# Designing an antibody Fv against dihydroneopterin aldolase

The target was dihydroneopterin aldolase from a Marinimicrobia bacterium: MYKFLIKEIKIFGYHGVYQEEIKNGQNFYITISYKNILNKKSTIKLENTIDYSEVVKIVSKRFNFRRYNLMENLSKDIHSDIKNNFNVKDLSVEIKKHNPAVGNDVKYISTIYNG

The starting Fv, numbered sequentially along VH and along VL: VH: EVQLQQSGPELVKPGASVKMSCKASGYIFIYFYMHWVKQKPGQGLEWIGYIETDSGKTKYNEKFKGKATLTSDKSSSTAYMELSSLTSEDSAVYYCARLQQLYYWGQGTLVTVSA VL: DIVMTQSPATLSVTPGDRVSLSCRASQSIDQNLHWYRQKSHESPRLLIKYAKFPESGIPSRFSGSGSGSDFTLSINSVEPEDVGVYYCQNAYDGPATFGSGTKLEIK

The two are predicted to dock like this:
């Protein structure tokens, strides 16, 4: 069983509840991880694997669909879209943003939804 | 720079069909829907429908089902709209538009239906 | 589909007037509403995104307010170049439904 990681898909958007986020937008970094479901096959073929470019397309379509106030809801919807299109285990969706509109020296904030 | 370049004006006869184009540049075409909007002279904006440029899936305003057909070509980053069985009511400017995240409009295609 | 209702249909004003344009959605769309101005023979131009955030280059006399289903575009001192038709647009559910427009004209 293999674990797959698509790290930090960079997409610009206006998600968030803070005025500066809605006004100015920012880059978001979306990380997808999952395990494949292979049963009796001894050889991995392209037709038997999930095309990671299709995963990136699903993520981008959901992200761009509309503005979300809460990353919790966006991550949940991305997770659902991937699950509806692929048979995977341990699917995790992380949405990261840098320089969040919070005080102090916070480098980034991530929302992680595992299902 | 994002640009939506539409095809030139069309003068057509009643009962004919016309197919117009909208070439996108400056962004990843398959990550966004393409919308089409009708505007008759001196009248408001009327949403025709959209196409998911990756999958080819469409959603139409019910008023335009059977009148408008939306297609796209990923390899050329071009969206198309065909109008069938033209009448004088179809004489209008037709816009393509990207209406997600950031908003971009084509310059419009004038269609004139004349005997 | 979400229906967008604009009022009034026409505003006839004198330069310097403060005006307000109304837009109502048939259901809550949160802040997913945009305002456009269209001048004669031009493509629509985005003025205000997400109910209240002006686009780059939009004069400060333009402002937007509202959330949920009731939205207002305000021009605090109308200038002659503000003549045109103003549209609200739903950006919540995929279909890009528009209001019928408010025509702003100088008397």
């Amino acid at each position: 069983m293999y674990k797959f990681l698509i790290k930090e898909i960079k997409i610009f958007g206006y998600h968030g509840v803070y005025q500066e986020e809605i006004k100015n937008g920012q880059n978001f970094y979306i990380t997808i991880s999952y395990k494949n479901i292979l049963n009796k096959k001894s050889t991995i073929k392209l037709e038997n694997t999930i095309d990671y470019s299709e995963v990136v397309k699903i993520v981008s379509k959901r992200f761009n669909f509309r503005r979300y106030n809460l990353m919790e809801n966006l991550s949940k919807d991305i997770h659902s879209d991937i699950k509806n299109n692929f048979n995977v285990k341990d699917l995790s969706v992380e949405i990261k943003k840098h320089n969040p509109a919070v005080g102090n020296d916070v480098k980034y904030i991530s929302t992680i939804y595992n299902g | 720079e994002v640009q939506l370049q539409q095809s030139g004006p069309e003068l057509v006869k009643p009962g004919a069909s016309v197919k117009m184009s909208c070439k996108a540049s400056g962004y990843i075409f398959i990550y966004f829907y393409m919308h089409w909007v009708k505007q008759k002279p001196g009248q408001g904006l009327e949403w025709i429908g959209y196409i998911e440029t990756d999958s080819g899936k469409t959603k139409y305003n019910e008023k335009f089902k059977g009148k408008a057909t939306l297609t796209s070509d990923k390899s050329s980053s071009t969206a198309y709209m065909e109008l069938s069985s033209l009448t004088s009511e179809d004489s209008a400017v037709y816009y393509c538009a990207r209406l997600q995240q950031l908003y971009y409009w084509g310059q419009g295609t004038l269609v004139t239906v004349s005997a | 589909d979400i229906v967008m209702t604009q009022s009034p249909a026409t505003l006839s004003v004198t330069p310097g007037d403060r005006v307000s344009l109304s837009c109502r959605a048939s259901q809550s769309i949160d802040q997913n509403l945009h305002w456009y101005r269209q001048k004669s023979h031009e493509s629509p131009r985005l003025l205000i995104k997400y109910a209240k955030f002006p686009e780059s280059g939009i004069p400060s006399r333009f402002s937007g307010s509202g959330s949920g289903s009731d939205f207002t575009l305000s021009i605090n001192s109308v200038e002659p170049e503000d003549v045109g038709v103003y549209y609200c647009q739903n950006a919540y559910d995929g279909p890009a439904t528009f209001g019928s427009g408010t025509k702003l004209e100088i008397k």

None of these binders was made or tested, so every structure and every effect on binding is a prediction.

## The first VH loop and the second VL loop

The first mutant was VH Phe32Ser, in CDR-H1, where the phenylalanine rested against the target's Asn64. Predicted affinity following this replacement turned out lower, so the starting design remained the parent sequence. Serine made no lasting contact. VH Ile30 also lost the target's Lys57 and VL Tyr92 its Arg66, although VH Tyr33 and VH Tyr50 found new contacts. Serine was probably too small to fill the ring's space.

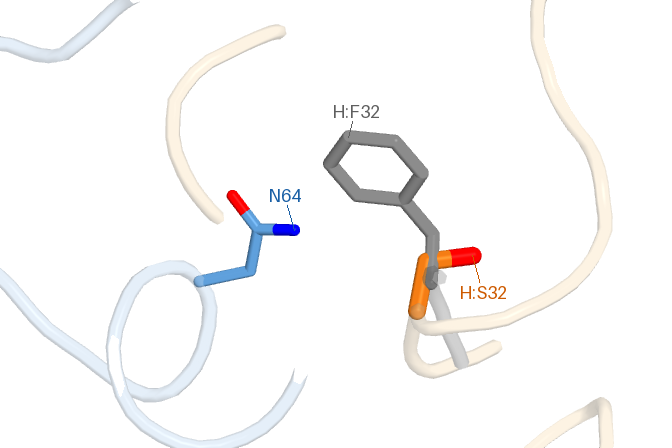
VH Phe32Ser beside the target's Asn64, with the old side chain in gray, the new one in orange and the target in blue. Each close-up shows one of several predicted models, with close polar atoms joined by dashes; some don't hold up in repeat predictions, and the text doesn't count them.

VL Lys52Ser replaced a CDR-L2 lysine that had no regular partner on the target. For this mutant, modelled binding persisted about unchanged, and the parent sequence was kept. Serine found no partner either. VL Gln31 gained a hydrogen bond to the target's Asn69 while VL Lys49 and VL Tyr50 let go of its Tyr14, shifts that may have balanced out.

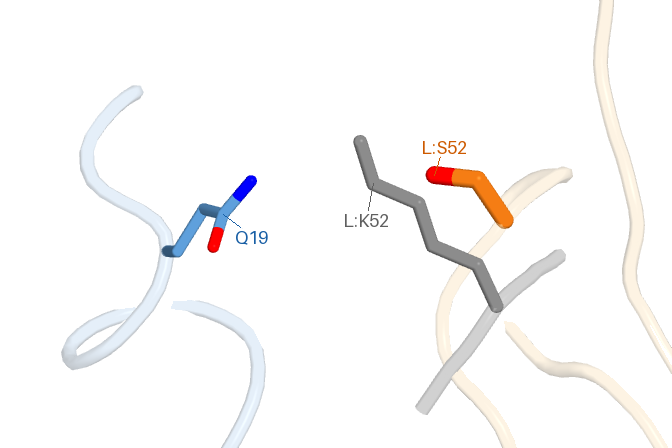
VL Lys52Ser with the target's Gln19.

In the same loop, VL Tyr50Pro replaced a ring that lay against the target's Tyr14, Ile22 and Arg67. Here, predicted binding got better, and the mutant became the parent sequence. Proline touched only Ile22, but VL Asp30 and VL Gln31 gained hydrogen bonds to the target's Asn69, and VH Tyr50 reached its Phe65. VH Gln100 lost a hydrogen bond, and VL Tyr92 stopped leaning on the target's Arg66. A compact, rigid residue may have let the surrounding loops settle more favorably.

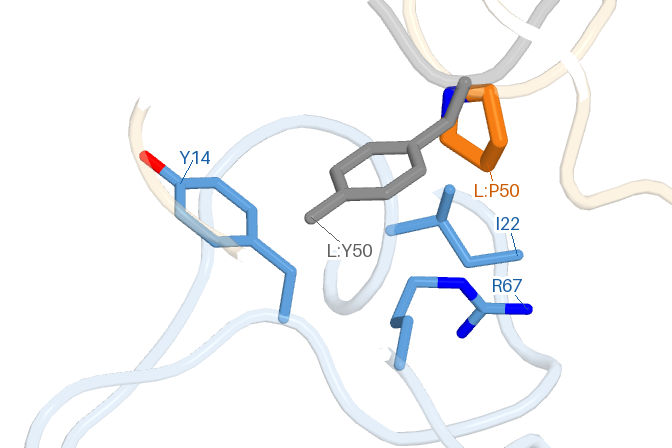
VL Tyr50Pro with the target's Tyr14, Ile22 and Arg67.

## Along the helix from Lys57 to Phe65

VH Tyr33Lys replaced a CDR-H1 tyrosine that lay against Lys61 and Phe65 on a target helix. This mutant was expected to bind far less tightly than the parent sequence and was dropped. Lysine only grazed Phe65, VH Tyr50 lost that residue too, and VH Tyr31 lost its backbone hydrogen bond to the target's Asn64. Gains elsewhere did not compensate. The likely problem was twofold: an aromatic partner for Phe65 was gone, and a positive charge had arrived near Lys61.

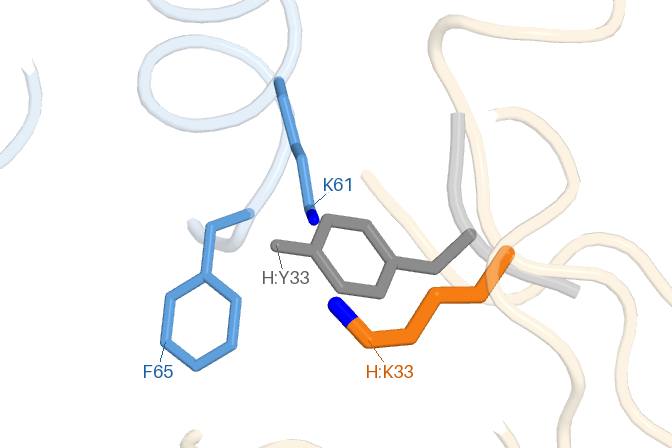
VH Tyr33Lys with the target's Lys61 and Phe65.

VH Phe32Arg returned to the ring beside the target's Asn64. This replacement hurt predicted binding and was not kept. Arginine still touched Asn64, but VH Ile30 again lost the target's Lys57, and two close pairings of like charges disappeared without rescuing the result. Since both a small and a long polar residue fared worse, the ring may have helped shape CDR-H1 as well as making contact.

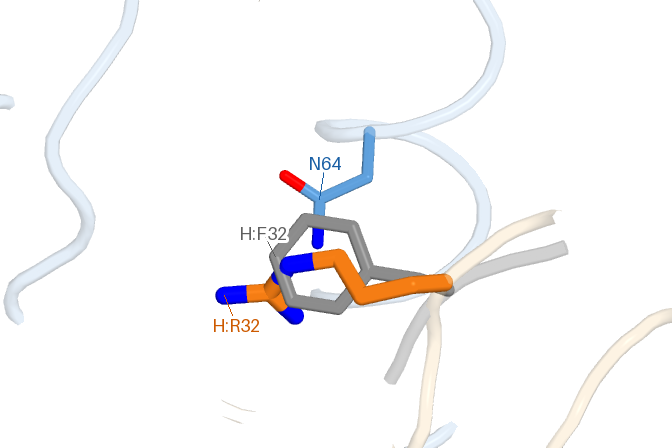
VH Phe32Arg with the target's Asn64.

## Around the Arg66 to Asn69 loop

VL Asn32Tyr replaced a CDR-L1 asparagine that hydrogen-bonded to the target's Arg67. Computed affinity came out lower, and the parent sequence stayed. Tyrosine lay against the target's Arg66 and hydrogen-bonded to it and to the Arg67 backbone. However, VL Asp30, VL Pro50 and VH Tyr50 lost their contacts with the target's Asn69, Ile22 and Phe65, respectively. Accommodating the ring apparently cost more than its own contacts were worth.

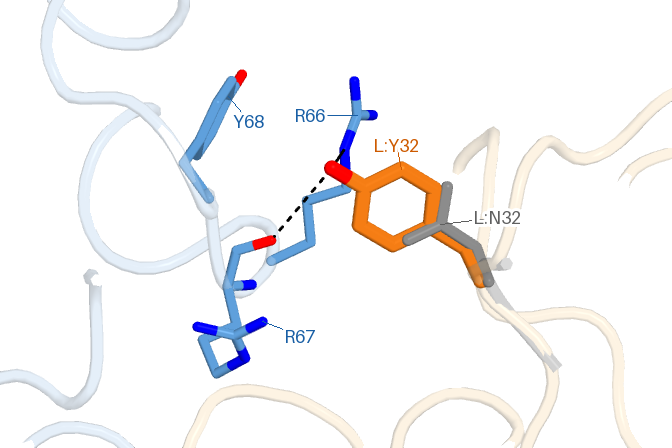
VL Asn32Tyr with the target's Arg66, Arg67 and Tyr68, the old binder laid onto the new pose.

VL Tyr92Leu changed a CDR-L3 residue whose backbone hydrogen-bonded to the target's Arg66. For this mutant, modelled binding deteriorated, so it was set aside. Leucine only brushed Arg66, and VL Gln31 lost its bond to the target's Asn69, although VH Gln100 regained one to the Asn64 backbone. Leucine has the same backbone groups, so the tyrosine ring may have helped hold them in position.

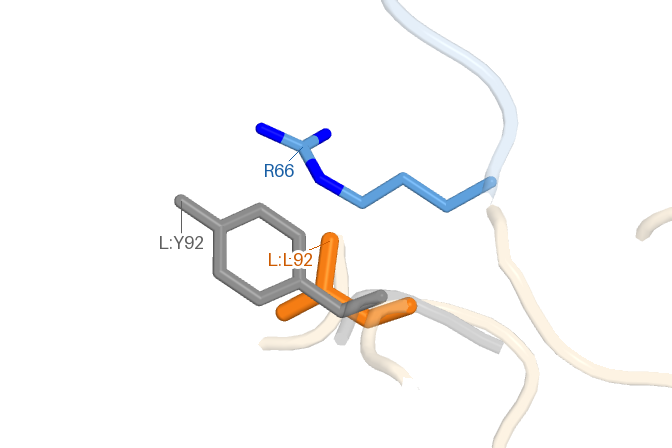
VL Tyr92Leu with the target's Arg66.

VH Gln100Arg replaced a CDR-H3 glutamine that sat against the target's Asn64. With this change, predicted binding got better, and the mutant became the parent sequence. Arginine lay along the target's Phe65 and Arg66. VH Gln101 and VL Tyr92 also settled against Arg66, and VL Asp93 formed a salt bridge with it, while VL Asp30, Asn32 and Tyr92 lost hydrogen bonds. One arginine beside another may look unfavorable, but their flat ends can stack, and the nearby aspartate plausibly offset the charge.

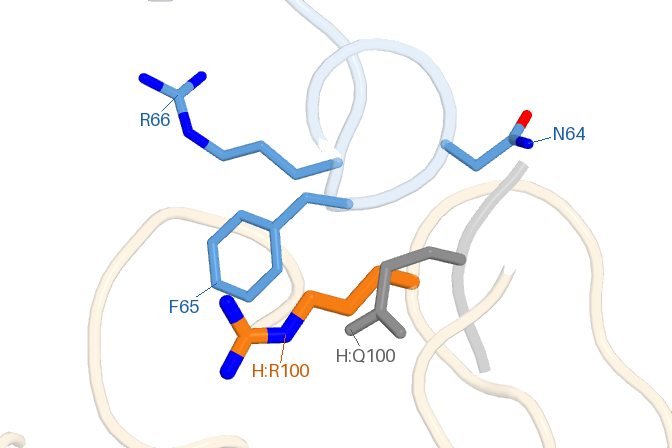
VH Gln100Arg with the target's Asn64, Phe65 and Arg66.

VL Asn32Tyr was then tried in this new background, where the asparagine only skimmed the target's Arg67. The mutant was expected to bind less tightly than the parent sequence and was discarded. This time tyrosine rested on the target's Asn69 and hydrogen-bonded to its backbone. Those contacts did not explain the decline, but a second loss suggested that a bulky ring fitted poorly here.

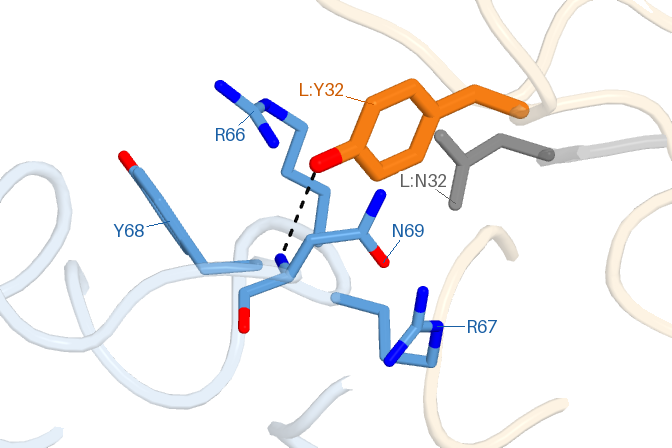
VL Asn32Tyr with the target's Arg66, Arg67, Tyr68 and Asn69.

## Facing Lys57 and Arg67

The next mutant was VH Ile30Val + VL Asn32Asp. The isoleucine touched the target's Lys57, and the asparagine was in faint contact with its Arg67. Together the replacements helped predicted binding, and both passed into the parent sequence. Valine kept the Lys57 contact, while aspartate formed a salt bridge with Arg67. Adding a complementary charge with little change in size was a plausible explanation, but neither replacement was tried alone.

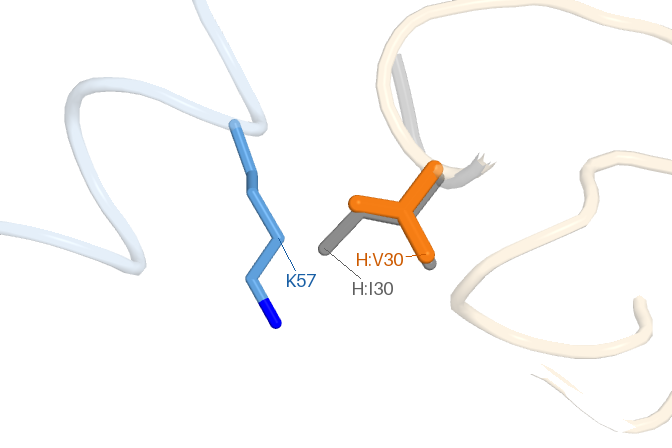
VH Ile30Val with the target's Lys57.

VH Thr53Pro altered a CDR-H2 residue with no persistent target contact. Computed affinity turned out about the same, and the replacement was not adopted. Proline did not engage the target either, which probably explains why it mattered so little.

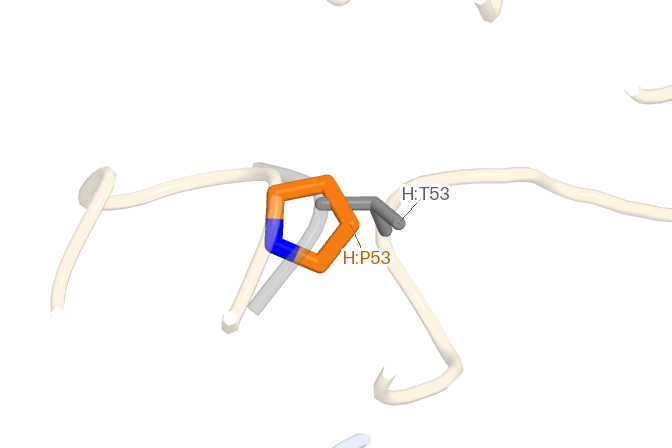
VH Thr53Pro, with no target residue close enough to be drawn.

VH Tyr31Asn replaced a CDR-H1 tyrosine that covered the target's Lys57 and Ser60 and hydrogen-bonded through its backbone to Asn64. Modelled binding deteriorated, leaving the parent sequence in place. Asparagine kept the Ser60 contact and the backbone bond but no longer reached Lys57. A broad ring was probably the better match for the hydrocarbon stretch of that lysine.

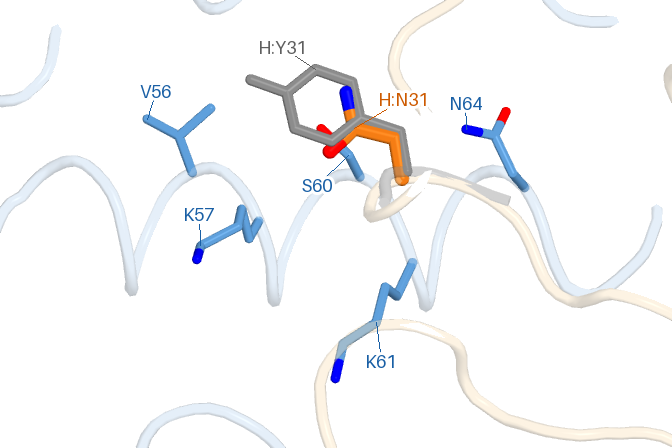
VH Tyr31Asn with the target's Val56, Lys57, Ser60, Lys61 and Asn64.

## The VL side of the interface

VL Phe53Ser replaced a CDR-L2 ring that lay across Gln19, Ile22 and Lys23 on another target helix. In this case, predicted binding stayed about where it was, and the parent sequence was retained. Serine lost Ile22 but still touched Lys23 and hydrogen-bonded to Gln19. The polar contact may have made up for the smaller surface.

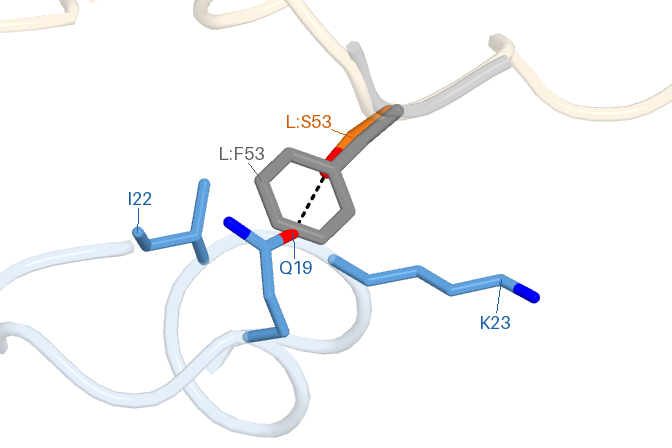
VL Phe53Ser with the target's Gln19, Ile22 and Lys23.

VL Asp32Ile replaced the aspartate that formed a salt bridge with the target's Arg67. This mutant was expected to bind less tightly than the parent sequence and went no further. Isoleucine made only glancing contact with the target's Arg66, Arg67 and Asn69. The hydrogen bond to Asn69 passed from VL Gln31 to the backbone of VL Asp30, and VL Phe53 lost the target's Lys23. With tyrosine also faring poorly, this position appeared to prefer a small polar or acidic side chain.

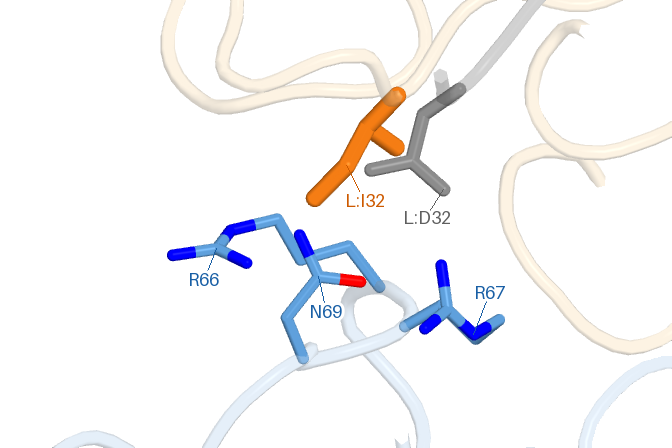
VL Asp32Ile with the target's Arg66, Arg67 and Asn69.

## Near Lys61 and Tyr14

VH Tyr31Phe + VH Glu52Ser changed the ring over the target's Lys57 and Ser60, along with a CDR-H2 glutamate that lay against its Lys61 and formed a salt bridge there. The pair neither helped nor hurt predicted binding appreciably and was not carried forward. Phenylalanine kept the tyrosine's contacts, including the backbone bond to the target's Asn64, and added Val56. Serine scarcely reached Lys61. A gain may have cancelled a loss, or both effects may have been small.

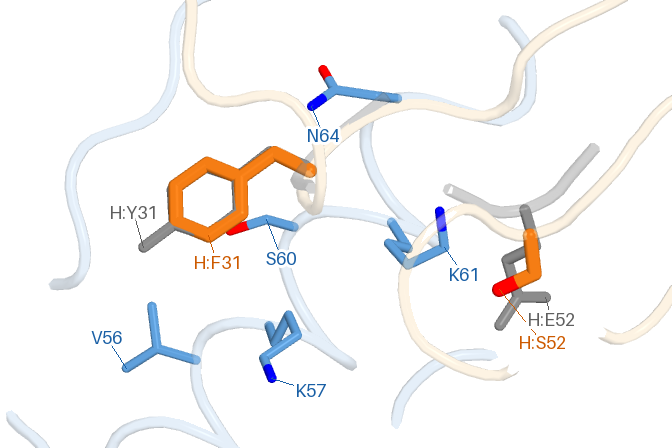
VH Tyr31Phe + VH Glu52Ser with the target's Val56, Lys57, Ser60, Lys61 and Asn64.

VL Lys49Val replaced a framework lysine that touched the target's Tyr14 and hydrogen-bonded to it. Computed affinity came out essentially unchanged, and the parent sequence stood. Valine had no lasting target contact, so the lysine's interaction probably contributed little overall.

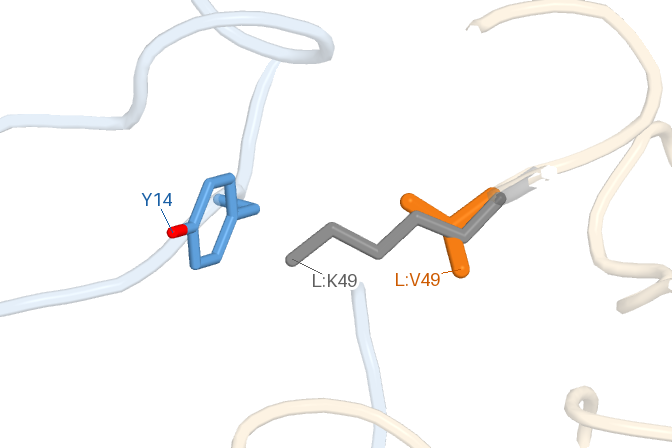
VL Lys49Val with the target's Tyr14.

## What this target wants from a binder

The best design carried VH Ile30Val + VH Gln100Arg + VL Asn32Asp + VL Tyr50Pro. It was predicted to bind far better than the starting Fv, with a confidently modelled interface.

Its sequence: VH: EVQLQQSGPELVKPGASVKMSCKASGYIFVYFYMHWVKQKPGQGLEWIGYIETDSGKTKYNEKFKGKATLTSDKSSSTAYMELSSLTSEDSAVYYCARLRQLYYWGQGTLVTVSA VL: DIVMTQSPATLSVTPGDRVSLSCRASQSIDQDLHWYRQKSHESPRLLIKPAKFPESGIPSRFSGSGSGSDFTLSINSVEPEDVGVYYCQNAYDGPATFGSGTKLEIK

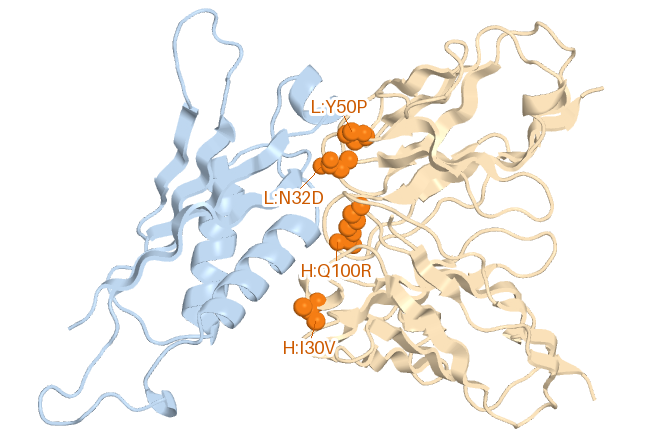
The final complex, with the target in pale blue, the binder in pale orange and the side chains that differ from the start as orange spheres.

Along the target's helix from Lys57 to Phe65, the predictions favored aromatic residues at VH 31, 32 and 33. Tyrosine at VH 33, against the target's Lys61 and Phe65, looked especially important. At VH 31, the hydroxyl seemed dispensable, although phenylalanine was only tried alongside another replacement.

At the target's Arg66 to Asn69 loop, they favored arginine at VH 100 and tyrosine at VL 92 against Arg66, with VL Asp93 supplying a salt bridge. The preferred partner for the target's Arg67 was a small polar residue at VL 32, probably aspartate. Against the target's Ile22, a compact proline at VL 50 did better than tyrosine. VL 49, 52 and 53 and VH 53 each tolerated the one replacement tried.

The predictions argued against swapping the CDR-H1 rings for small polar or positively charged residues, putting bulky or hydrophobic side chains at VL 32, and trading VL Tyr92 for leucine. They also cautioned against judging a residue by its own contacts: tyrosine at VL 32 gained some and fared worse, while proline at VL 50 gave some up and fared better.